# Computed effects of side-chain replacements in a minibinder against a Rho-binding antiterminator

The target was a Rho-binding antiterminator from Cytophagales, possibly a single domain of it.

Target sequence: MNKAKPYNPINCSLYDYLEAWAVTQTPCKVTYLDAQNKEAYFTKTIVDLYIKDKVEYVKWNDGSSLRLDQLIEINGVRFWGMTC

Starting binder, a minibinder: SLNVMSEARIVMIVIEIRRKLKKYLKAGQLTRKEILEIVYEEIVAEEDFSEEEREVIAELTEAAYNFVVRQMRRKGWRIPNQ

Predicted structure:
């Protein structure tokens, strides 16, 4: 029986960091996985955090959005491999 | 401004502010002014903050309030604006 690796409890502090950066309007140096599964980079500020169809999103100051599961790293905080 | 405290320290304070704001907003018994005052007082009572740090915390509390209210309203909470 191939059982997936035990799911580590989500470190909910990752979502807390996103909320703190949104409140403080901290420039976020973001590394993410684009639609072609390639690493991409930008620096933007967070204007919203929302859920649509059970998928969590971050909305940036230019109106674009990313799914939280596309995030690799922001401001030195690692997101990839740390899921609930 | 934010140079009074380290970035990591500010993040931890904002997390605590957010948690307290949600508590009082969900209870629905206090006005905006009352919530801002109570959360501010609870945060500054936890440590010996300088006057400059207290000013930053007051600014963070107000900024966090606006963000938390917007998030809660989108989730369907009824939060009076006045």
């Amino acid at each position: 029986m191939n059982k997936a690796k035990p799911y580590n409890p989500i470190n909910c502090s990752l979502y807390d960091y996103l909320e703190a950066w949104a409140v403080t309007q901290t420039p976020c140096k973001v590394t993410y996985l684009d639609a072609q599964n390639k690493e991409a980079y930008f620096t933007k500020t967070i204007v919203d955090l929302y859920i649509k169809d059970k998928v969590e999103y971050v909305k940036w100051n230019d109106g674009s959005s990313l799914r939280l599961d596309q995030l690799i790293e922001i401001n030195g905080v690692r997101f990839w491999g740390m899921t609930c | 401004s934010l140079n009074v405290m380290s970035e990591a320290r500010i993040v931890m304070i904002v997390i605590e502010i957010r948690r307290k704001l949600k508590k009082y907003l969900k209870a629905g018994q206090l006005t905006r002014k009352e919530i801002l005052e109570i959360v501010y007082e609870e945060i500054v009572a936890e440590e010996d903050f300088s006057e400059e740090e207290r000013e930053v915390i007051a600014e963070l509390t107000e900024a966090a309030y606006n963000f938390v209210v917007r998030q809660m309203r989108r989730k369907g909470w009824r939060i009076p604006n006045q």

Structures and binding effects alike were calculated here; none was measured.

## A63S

Here is the call for A63S: predicted binding was down. The replacement exchanged Ala63, on the third helix of the binder, for serine. In the starting design, this small side chain lay at the fringe of the interface and only grazed Val23 of the target. The serine variant was not placed confidently against the target, so its new contacts could not be read. One plausible reason is polarity: serine puts a hydroxyl where a plain methyl group had faced a nonpolar valine. Ala63 was retained in the baseline.

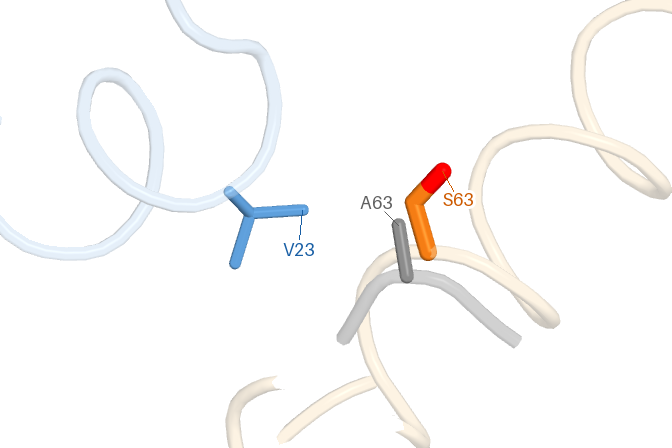
Close-up of A63S, with the old side chain in gray, the new one in orange and target residue Val23 in blue. Dashes in these pictures mark polar contacts in a single prediction; a bond that most other predictions lack is treated as absent in the text.

## R18W

Entry — R18W, binder against the target: a predicted regression from the running best. Arg18 sat on the first helix of the binder, where its positive charge formed salt bridges with Asp16 and Glu19 of the target and its side chain also lay against Glu19. Tryptophan has no charge with which to replace those salt bridges, and it is much bulkier. The model gave no reliable placement for the variant, so the fate of each contact was unknown. The bulk of the new ring may have been hard to accommodate here. The baseline kept Arg18.

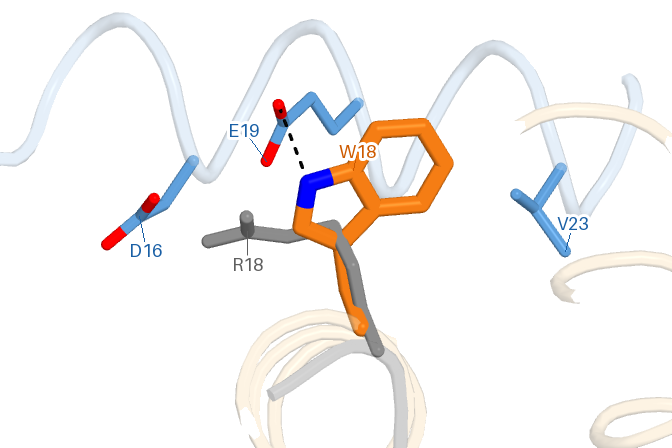
Close-up of R18W, with target residues Asp16, Glu19 and Val23.

## E7D

Summary for E7D: a neutral change, as predicted by the model. Glu7, near the start of the binder's first helix, made only slight contact with Thr26 of the target. Aspartate carries the same negative charge on a shorter side chain, and in the variant it had no lasting contact with the target. The shorter reach may account for the lost touch, and so marginal a contact probably contributed little in the first place. The replacement was not carried forward.

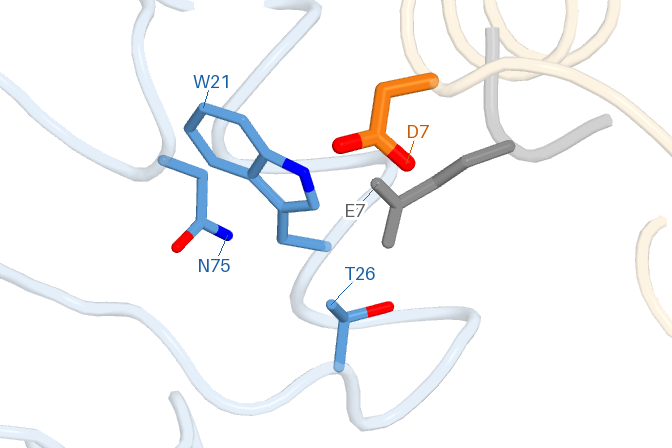
Close-up of E7D, with target residues Trp21, Thr26 and Asn75.

## I10L

With I10L in place, predicted binding stayed level. Ile10, on the first helix, had brushed against Thr24 of the target; Leu10 held no steady contact there. Isoleucine and leucine are equally large and similarly greasy, which fits the small effect. Other contacts shifted in the model. Val14 of the binder now packed against Thr24, and Arg19 formed a salt bridge with Asp16, while Arg70 lost its hydrogen bond to the backbone of Val47. The baseline remained as it was, with Ile10.

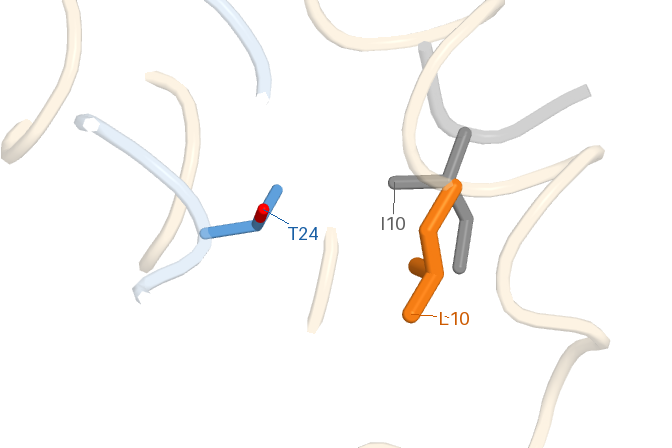
Close-up of I10L, with target residue Thr24.

## R18H

Owing to R18H, the complex was predicted to hold about as well as before. This variant returned to position 18, where Arg18 bridged Asp16 and Glu19 of the target. His18 made neither salt bridge and instead lay against Glu19 and Val23. Nearby, Arg19 and Lys22 of the binder both formed salt bridges with Asp16, and Ile15 gained contact with Tyr17. Against that, Val11 lost contact with Ala20, Ala64 with Val23, and Arg70 with the Val47 backbone. The neighboring positive charges may have made up for the loss of arginine. The baseline still carried Arg18.

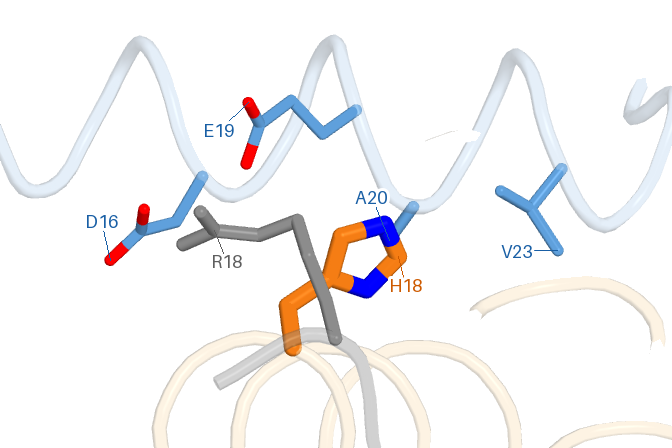
Close-up of R18H, with target residues Asp16, Glu19, Ala20 and Val23.

## R19F and F67E

Looked at R19F together with F67E. Predicted call: the pair reduced binding. Arg19, on the first helix, had no steady contact with the target in the baseline. Phe67, on the third helix, was well engaged, packing against Ala22, Asp48 and Leu49. The double variant had no trustworthy pose, so its contacts could not be compared. Glu67 would put a negative charge in place of an aromatic ring and close to the acidic Asp48, a likely source of trouble. Even so, the two replacements were not separated, and neither could be blamed alone. Both were dropped.

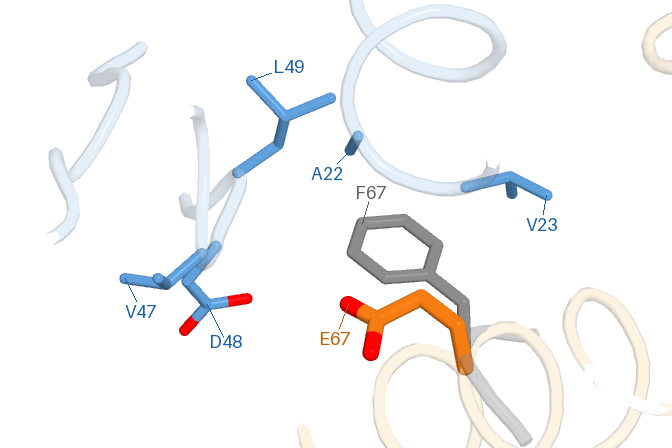
Close-up of F67E, with the variant laid onto the earlier design's pose and target residues Ala22, Val23, Val47, Asp48 and Leu49.

## V11I

Here is the call for V11I: predicted binding was flat. Val11, on the first helix, packed against Tyr17 and Ala20 of the target. Ile11 kept both contacts and, being slightly larger, also reached Trp21. The extra nonpolar contact did not translate into a predicted gain, and the contacts themselves do not show why. Val11 stayed in the baseline.

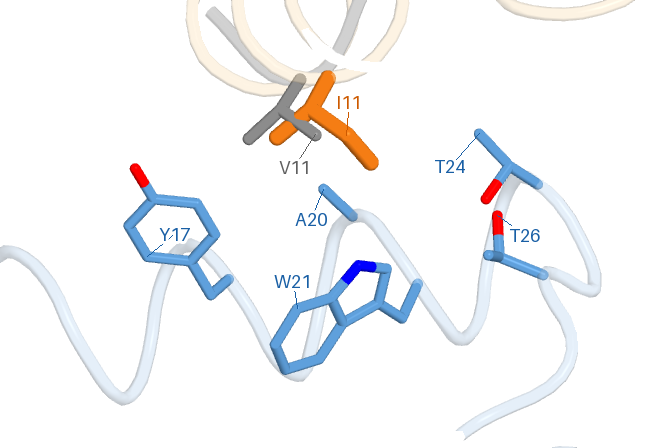
Close-up of V11I, with target residues Tyr17, Ala20, Trp21, Thr24 and Thr26.

## F67W

Entry — F67W, binder against the target: a predicted improvement on the running best. Phe67 had packed against Ala22, Asp48 and Leu49 from the third helix. Trp67 kept all of these, extended to Val23, and formed a hydrogen bond with Glu19 of the target. Glu7, on the first helix, also came to pack against Trp21. Tryptophan offers a larger aromatic surface than phenylalanine and an N–H group able to hydrogen bond, a combination that probably suited this mixed nonpolar and acidic patch. The baseline now carried Trp67.

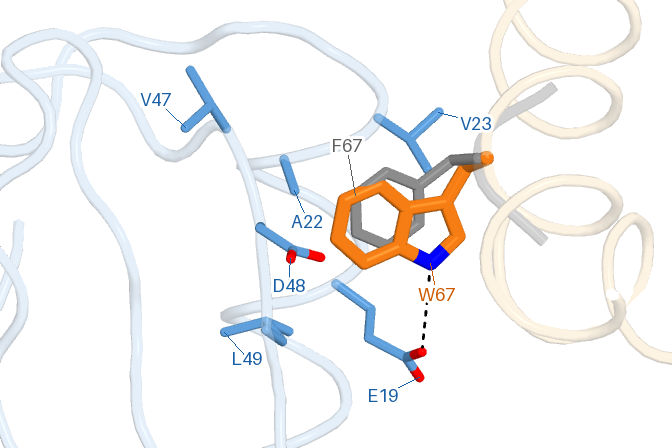
Close-up of F67W, with target residues Glu19, Ala22, Val23, Val47, Asp48 and Leu49.

## V14A

Summary for V14A: a neutral change, by prediction. Val14, on the first helix, packed against Ala20 and Val23 of the target. The smaller Ala14 kept Ala20 but gave up Val23. Elsewhere, Glu7 lost its packing and hydrogen bond with Trp21, and Val11 exchanged Ala20 for Trp21. Met12 and Ile15 both gained contact with Tyr17. These gains may have offset the valine's lost surface. The baseline kept Val14.

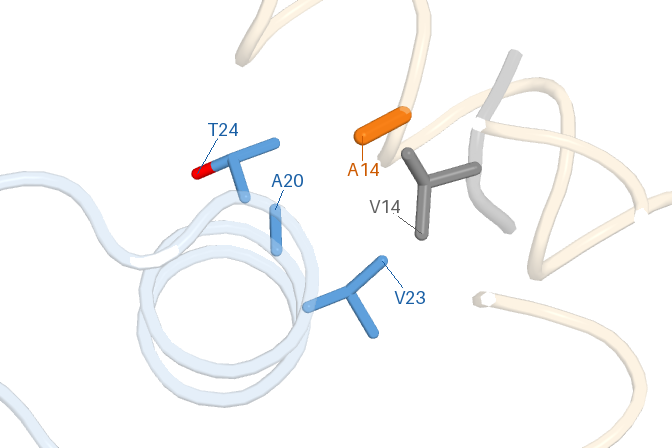
Close-up of V14A, with target residues Ala20, Val23 and Thr24.

## V11T

With V11T in place, predicted binding rose. In the baseline, Val11 lay against Tyr17 and Ala20 of the target. Thr11 kept Tyr17 but lost Ala20, and Glu7 no longer packed against Trp21. Threonine is close to valine in size but swaps a methyl group for a hydroxyl, making the position more polar. The listed contacts became fewer, not richer, so they do not explain the gain. The replacement was carried forward, and Thr11 joined Trp67 in the baseline.

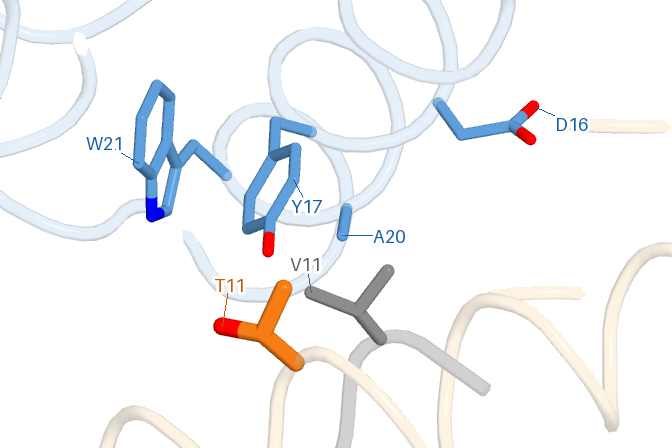
Close-up of V11T, with target residues Asp16, Tyr17, Ala20 and Trp21.

## I38A

Owing to I38A, the complex was predicted to stay much as it had been. Ile38 belonged to the binder's second helix and had no steady contact with the target, and neither did Ala38. The replacement removed a good deal of nonpolar side chain, but away from the interface, which is probably why predicted binding hardly moved. Ile38 stayed in the baseline.

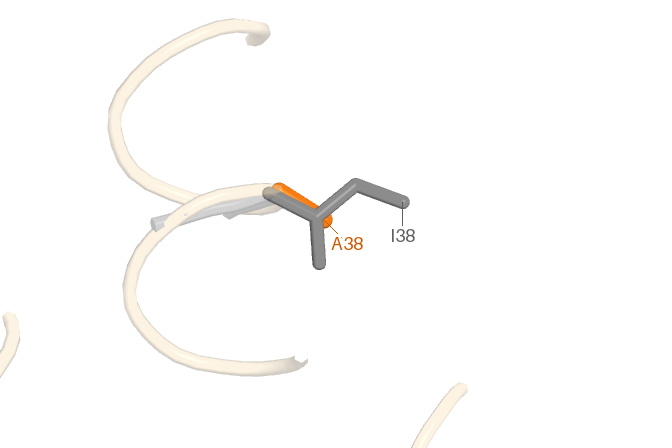
Close-up of I38A, with no target residue close enough to be drawn.

## A64W

Looked at A64W. Predicted call: it reduced binding, and by a large margin. Ala64, on the third helix, packed its small side chain against Val23 of the target. Trp64 preserved that contact and added a hydrogen bond to Glu19. The cost appeared at its neighbors: Arg70 lost its hydrogen bond to the Val47 backbone, and Gln71 lost its hydrogen bond to Asp48. A side chain this large probably could not fit in alanine's place without disturbing the surrounding contacts. The baseline kept Ala64.

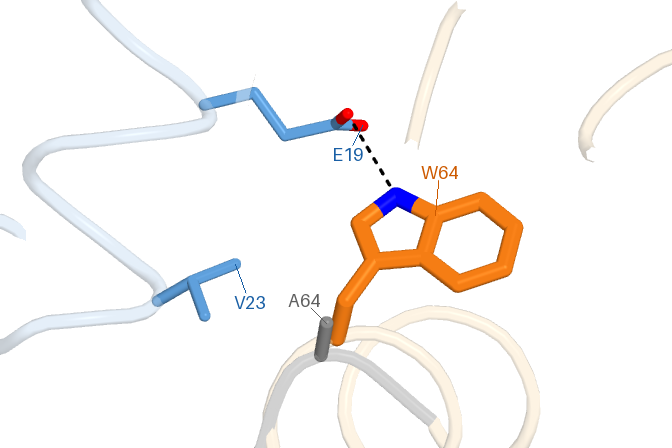
Close-up of A64W, with target residues Glu19 and Val23.

## R18Y and R74F

Here is the call for R18Y combined with R74F: predicted binding was far down. Arg18 had bridged Asp16 and Glu19; Tyr18 still packed against both and formed a hydrogen bond with Glu19. Arg74, on the third helix, had paired with Asp48 and hydrogen bonded to the backbone of Leu49, whereas Phe74 held no steady contact. Ile15 and Arg19 gained contacts with Tyr17 and Asp16 respectively, but Ala64 lost Val23 and Arg70 lost the Val47 backbone. The loss of positive charge beside Asp48 may have mattered, although the pair was never split. Neither replacement was kept.

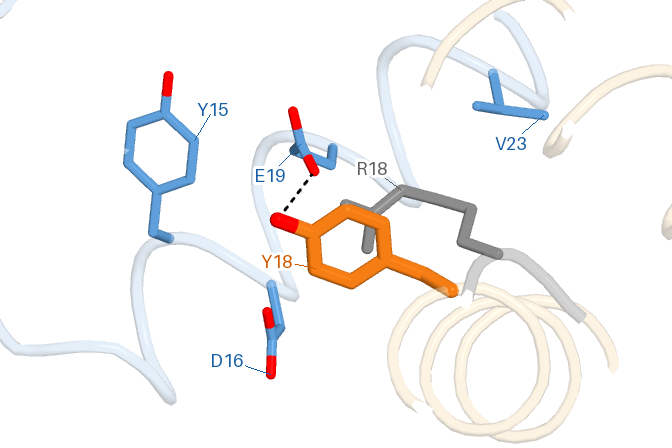
Close-up of R18Y, with target residues Tyr15, Asp16, Glu19 and Val23.

## V14P

Entry — V14P, binder against the target: a large predicted regression from the running best. Val14 packed against Ala20 and Val23 from within the first helix. With proline there, the model no longer settled on a dependable arrangement of the complex. Proline lacks the backbone N–H that helices use for hydrogen bonding, so it may well have disturbed the helix that carries much of the interface. Val14 remained in the baseline.

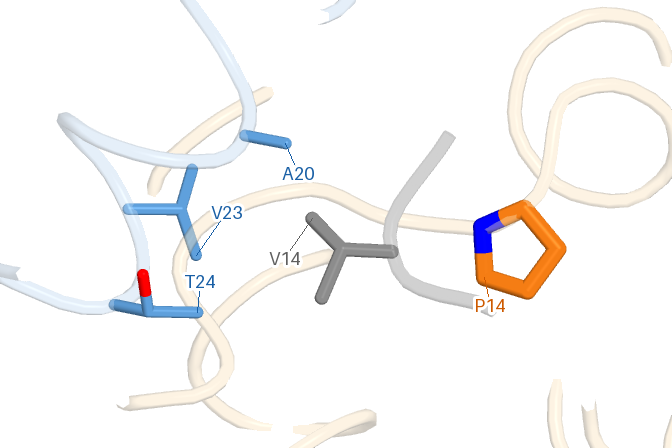
Close-up of V14P, with the variant laid onto the earlier design's pose and target residues Ala20, Val23 and Thr24.

## I10T and R74K

Summary for I10T with R74K: a predicted improvement. Ile10 had only grazed Thr24 of the target, and Thr10 did the same. Arg74 had formed a salt bridge with Asp48 and a hydrogen bond to the backbone of Leu49; Lys74 reproduced both. The preserved positive charge fits the preserved contacts, but nothing in them accounts for the gain, and the two replacements could not be credited separately. Both entered the baseline, alongside Thr11 and Trp67.

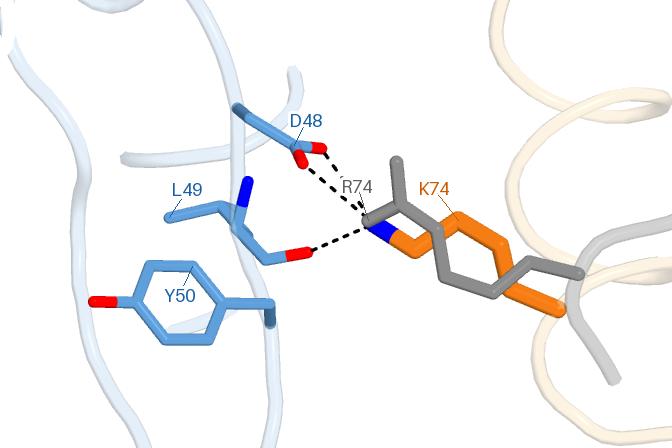
Close-up of R74K, with target residues Asp48, Leu49 and Tyr50.

## R18I

With R18I in place, predicted binding rose. Arg18 still bridged Asp16 and Glu19 in the baseline. Ile18 gave up both salt bridges but continued to pack against Glu19. Lys22 of the binder now formed a salt bridge with Glu19, while Met12 and Ile15 gained contact with Tyr17. A compact nonpolar side chain may therefore have suited this position, with Lys22 supplying positive charge nearby. Ile18 became part of the baseline.

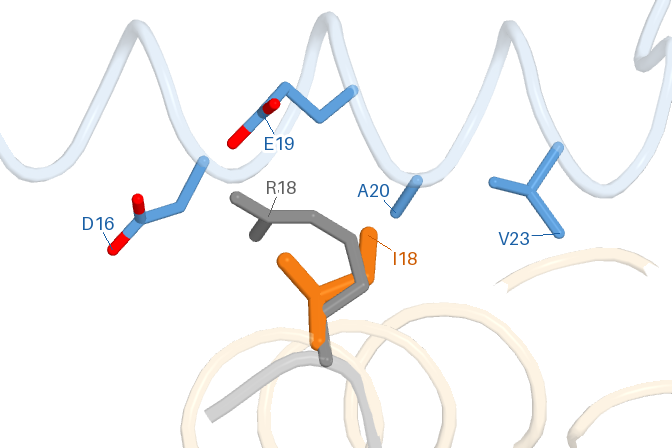
Close-up of R18I, with target residues Asp16, Glu19, Ala20 and Val23.

## R70A

Owing to R70A, the complex was predicted to remain about as strong as before. By this stage Arg70, on the third helix, made only a faint contact with Val47 of the target. Ala70, much shorter and uncharged, had no steady contact at all. With so little to lose, the neutral result was unsurprising. Arg70 was left in place.

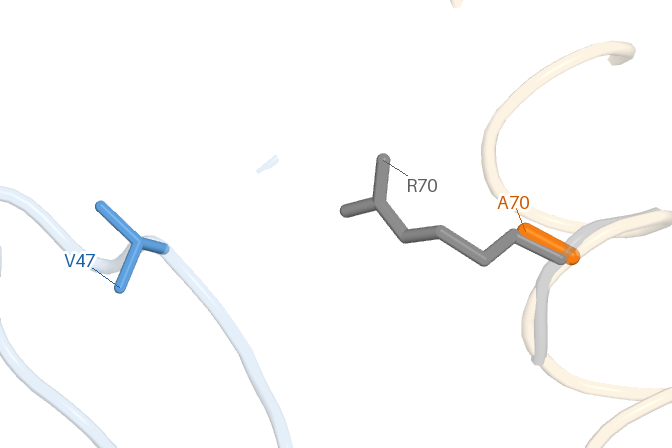
Close-up of R70A, with target residue Val47.

## K74R

Looked at K74R. Predicted call: it did nothing appreciable to binding. This restored the original arginine at position 74 in the improved design. Lys74 and Arg74 formed the same salt bridge with Asp48 and the same hydrogen bond to the backbone of Leu49. Arg19 also gained a salt bridge with Asp16. Both side chains are long and positively charged, which likely explains why they were interchangeable here. The baseline kept Lys74.

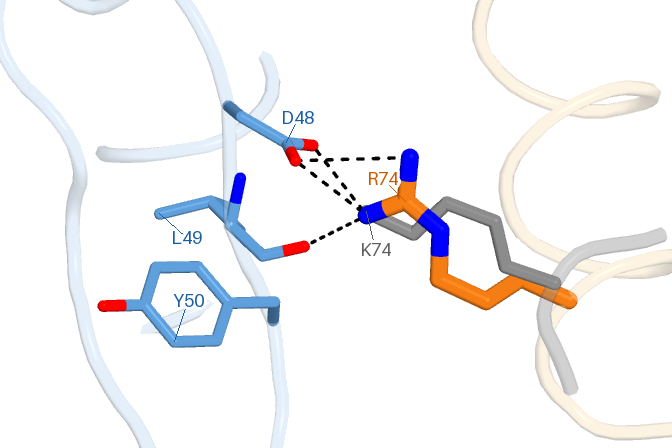
Close-up of K74R, with target residues Asp48, Leu49 and Tyr50.

## K75R

Here is the call for K75R: predicted binding was flat. Lys75, on the third helix, only skimmed Tyr15 of the target. Arg75 engaged more fully, with a hydrogen bond to Tyr15 and packing against Ile51, and Arg19 formed a salt bridge with Asp16. These additions brought no predicted benefit, and the contacts do not reveal why. Lys75 was retained.

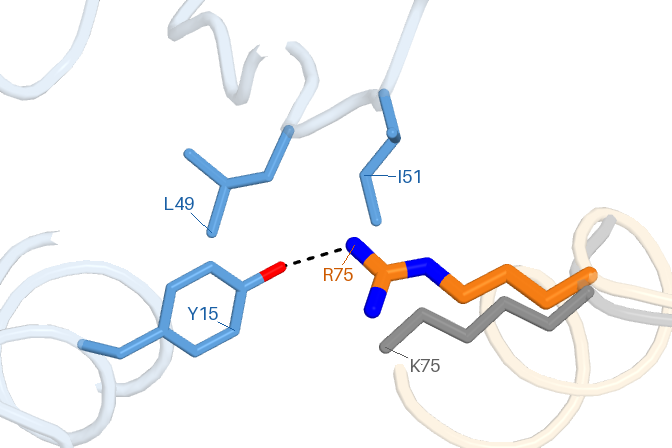
Close-up of K75R, with target residues Tyr15, Leu49 and Ile51.

## Final design

The best design overall was the R18I variant, which combined I10T, V11T, R18I, F67W and R74K. It was predicted to bind far better than the starting design, with a confidently modelled interface.

Final binder: SLNVMSEARTTMIVIEIIRKLKKYLKAGQLTRKEILEIVYEEIVAEEDFSEEEREVIAELTEAAYNWVVRQMRKKGWRIPNQ

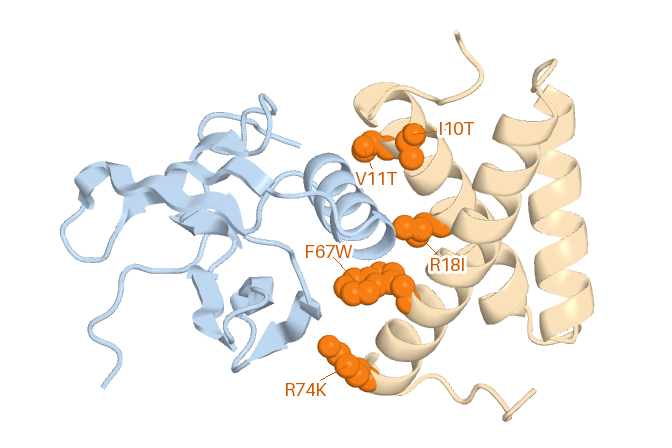
The whole final complex, with the target in pale blue, the binder in pale orange and the side chains that differ from the start as orange spheres.

## What this target favors in a binder

The predictions favor a binder that lays two helices against the target, with position 67 as a broad aromatic anchor. Tryptophan there outperformed phenylalanine, reaching Ala22, Val23, Asp48 and Leu49 while hydrogen bonding to Glu19. Glutamate at this position is best avoided, though it was tested only alongside R19F.

Position 74 calls for a long, positively charged side chain facing Asp48. Lysine and arginine served equally well in the direct comparison; phenylalanine lost the contact, but in a variant that also changed position 18. Gln71, never replaced itself, also hydrogen bonds to Asp48 in the final model.

On the first helix, position 18 favors compact isoleucine despite the acidic residues nearby. Histidine was tolerated in the starting design, tryptophan was unfavorable, and tyrosine was tested only with R74F. Lys22 can supply a positive charge to Glu19. Position 11 favors threonine beside Tyr17, for reasons the contacts leave open, whereas isoleucine brought no gain over valine. Position 14 accepts valine or alanine near Ala20, but proline should be avoided.

Space is limited where the third helix meets Val23. Position 64 favors alanine over tryptophan, and position 63 favors alanine over serine. Changes at positions 7, 38, 70 and 75 had little predicted effect, as did leucine at position 10; the value of threonine there remains uncertain because it arrived with R74K. Across the series, added contacts alone were a poor guide: V11I and K75R gained them without predicted benefit, while V11T lost some and improved.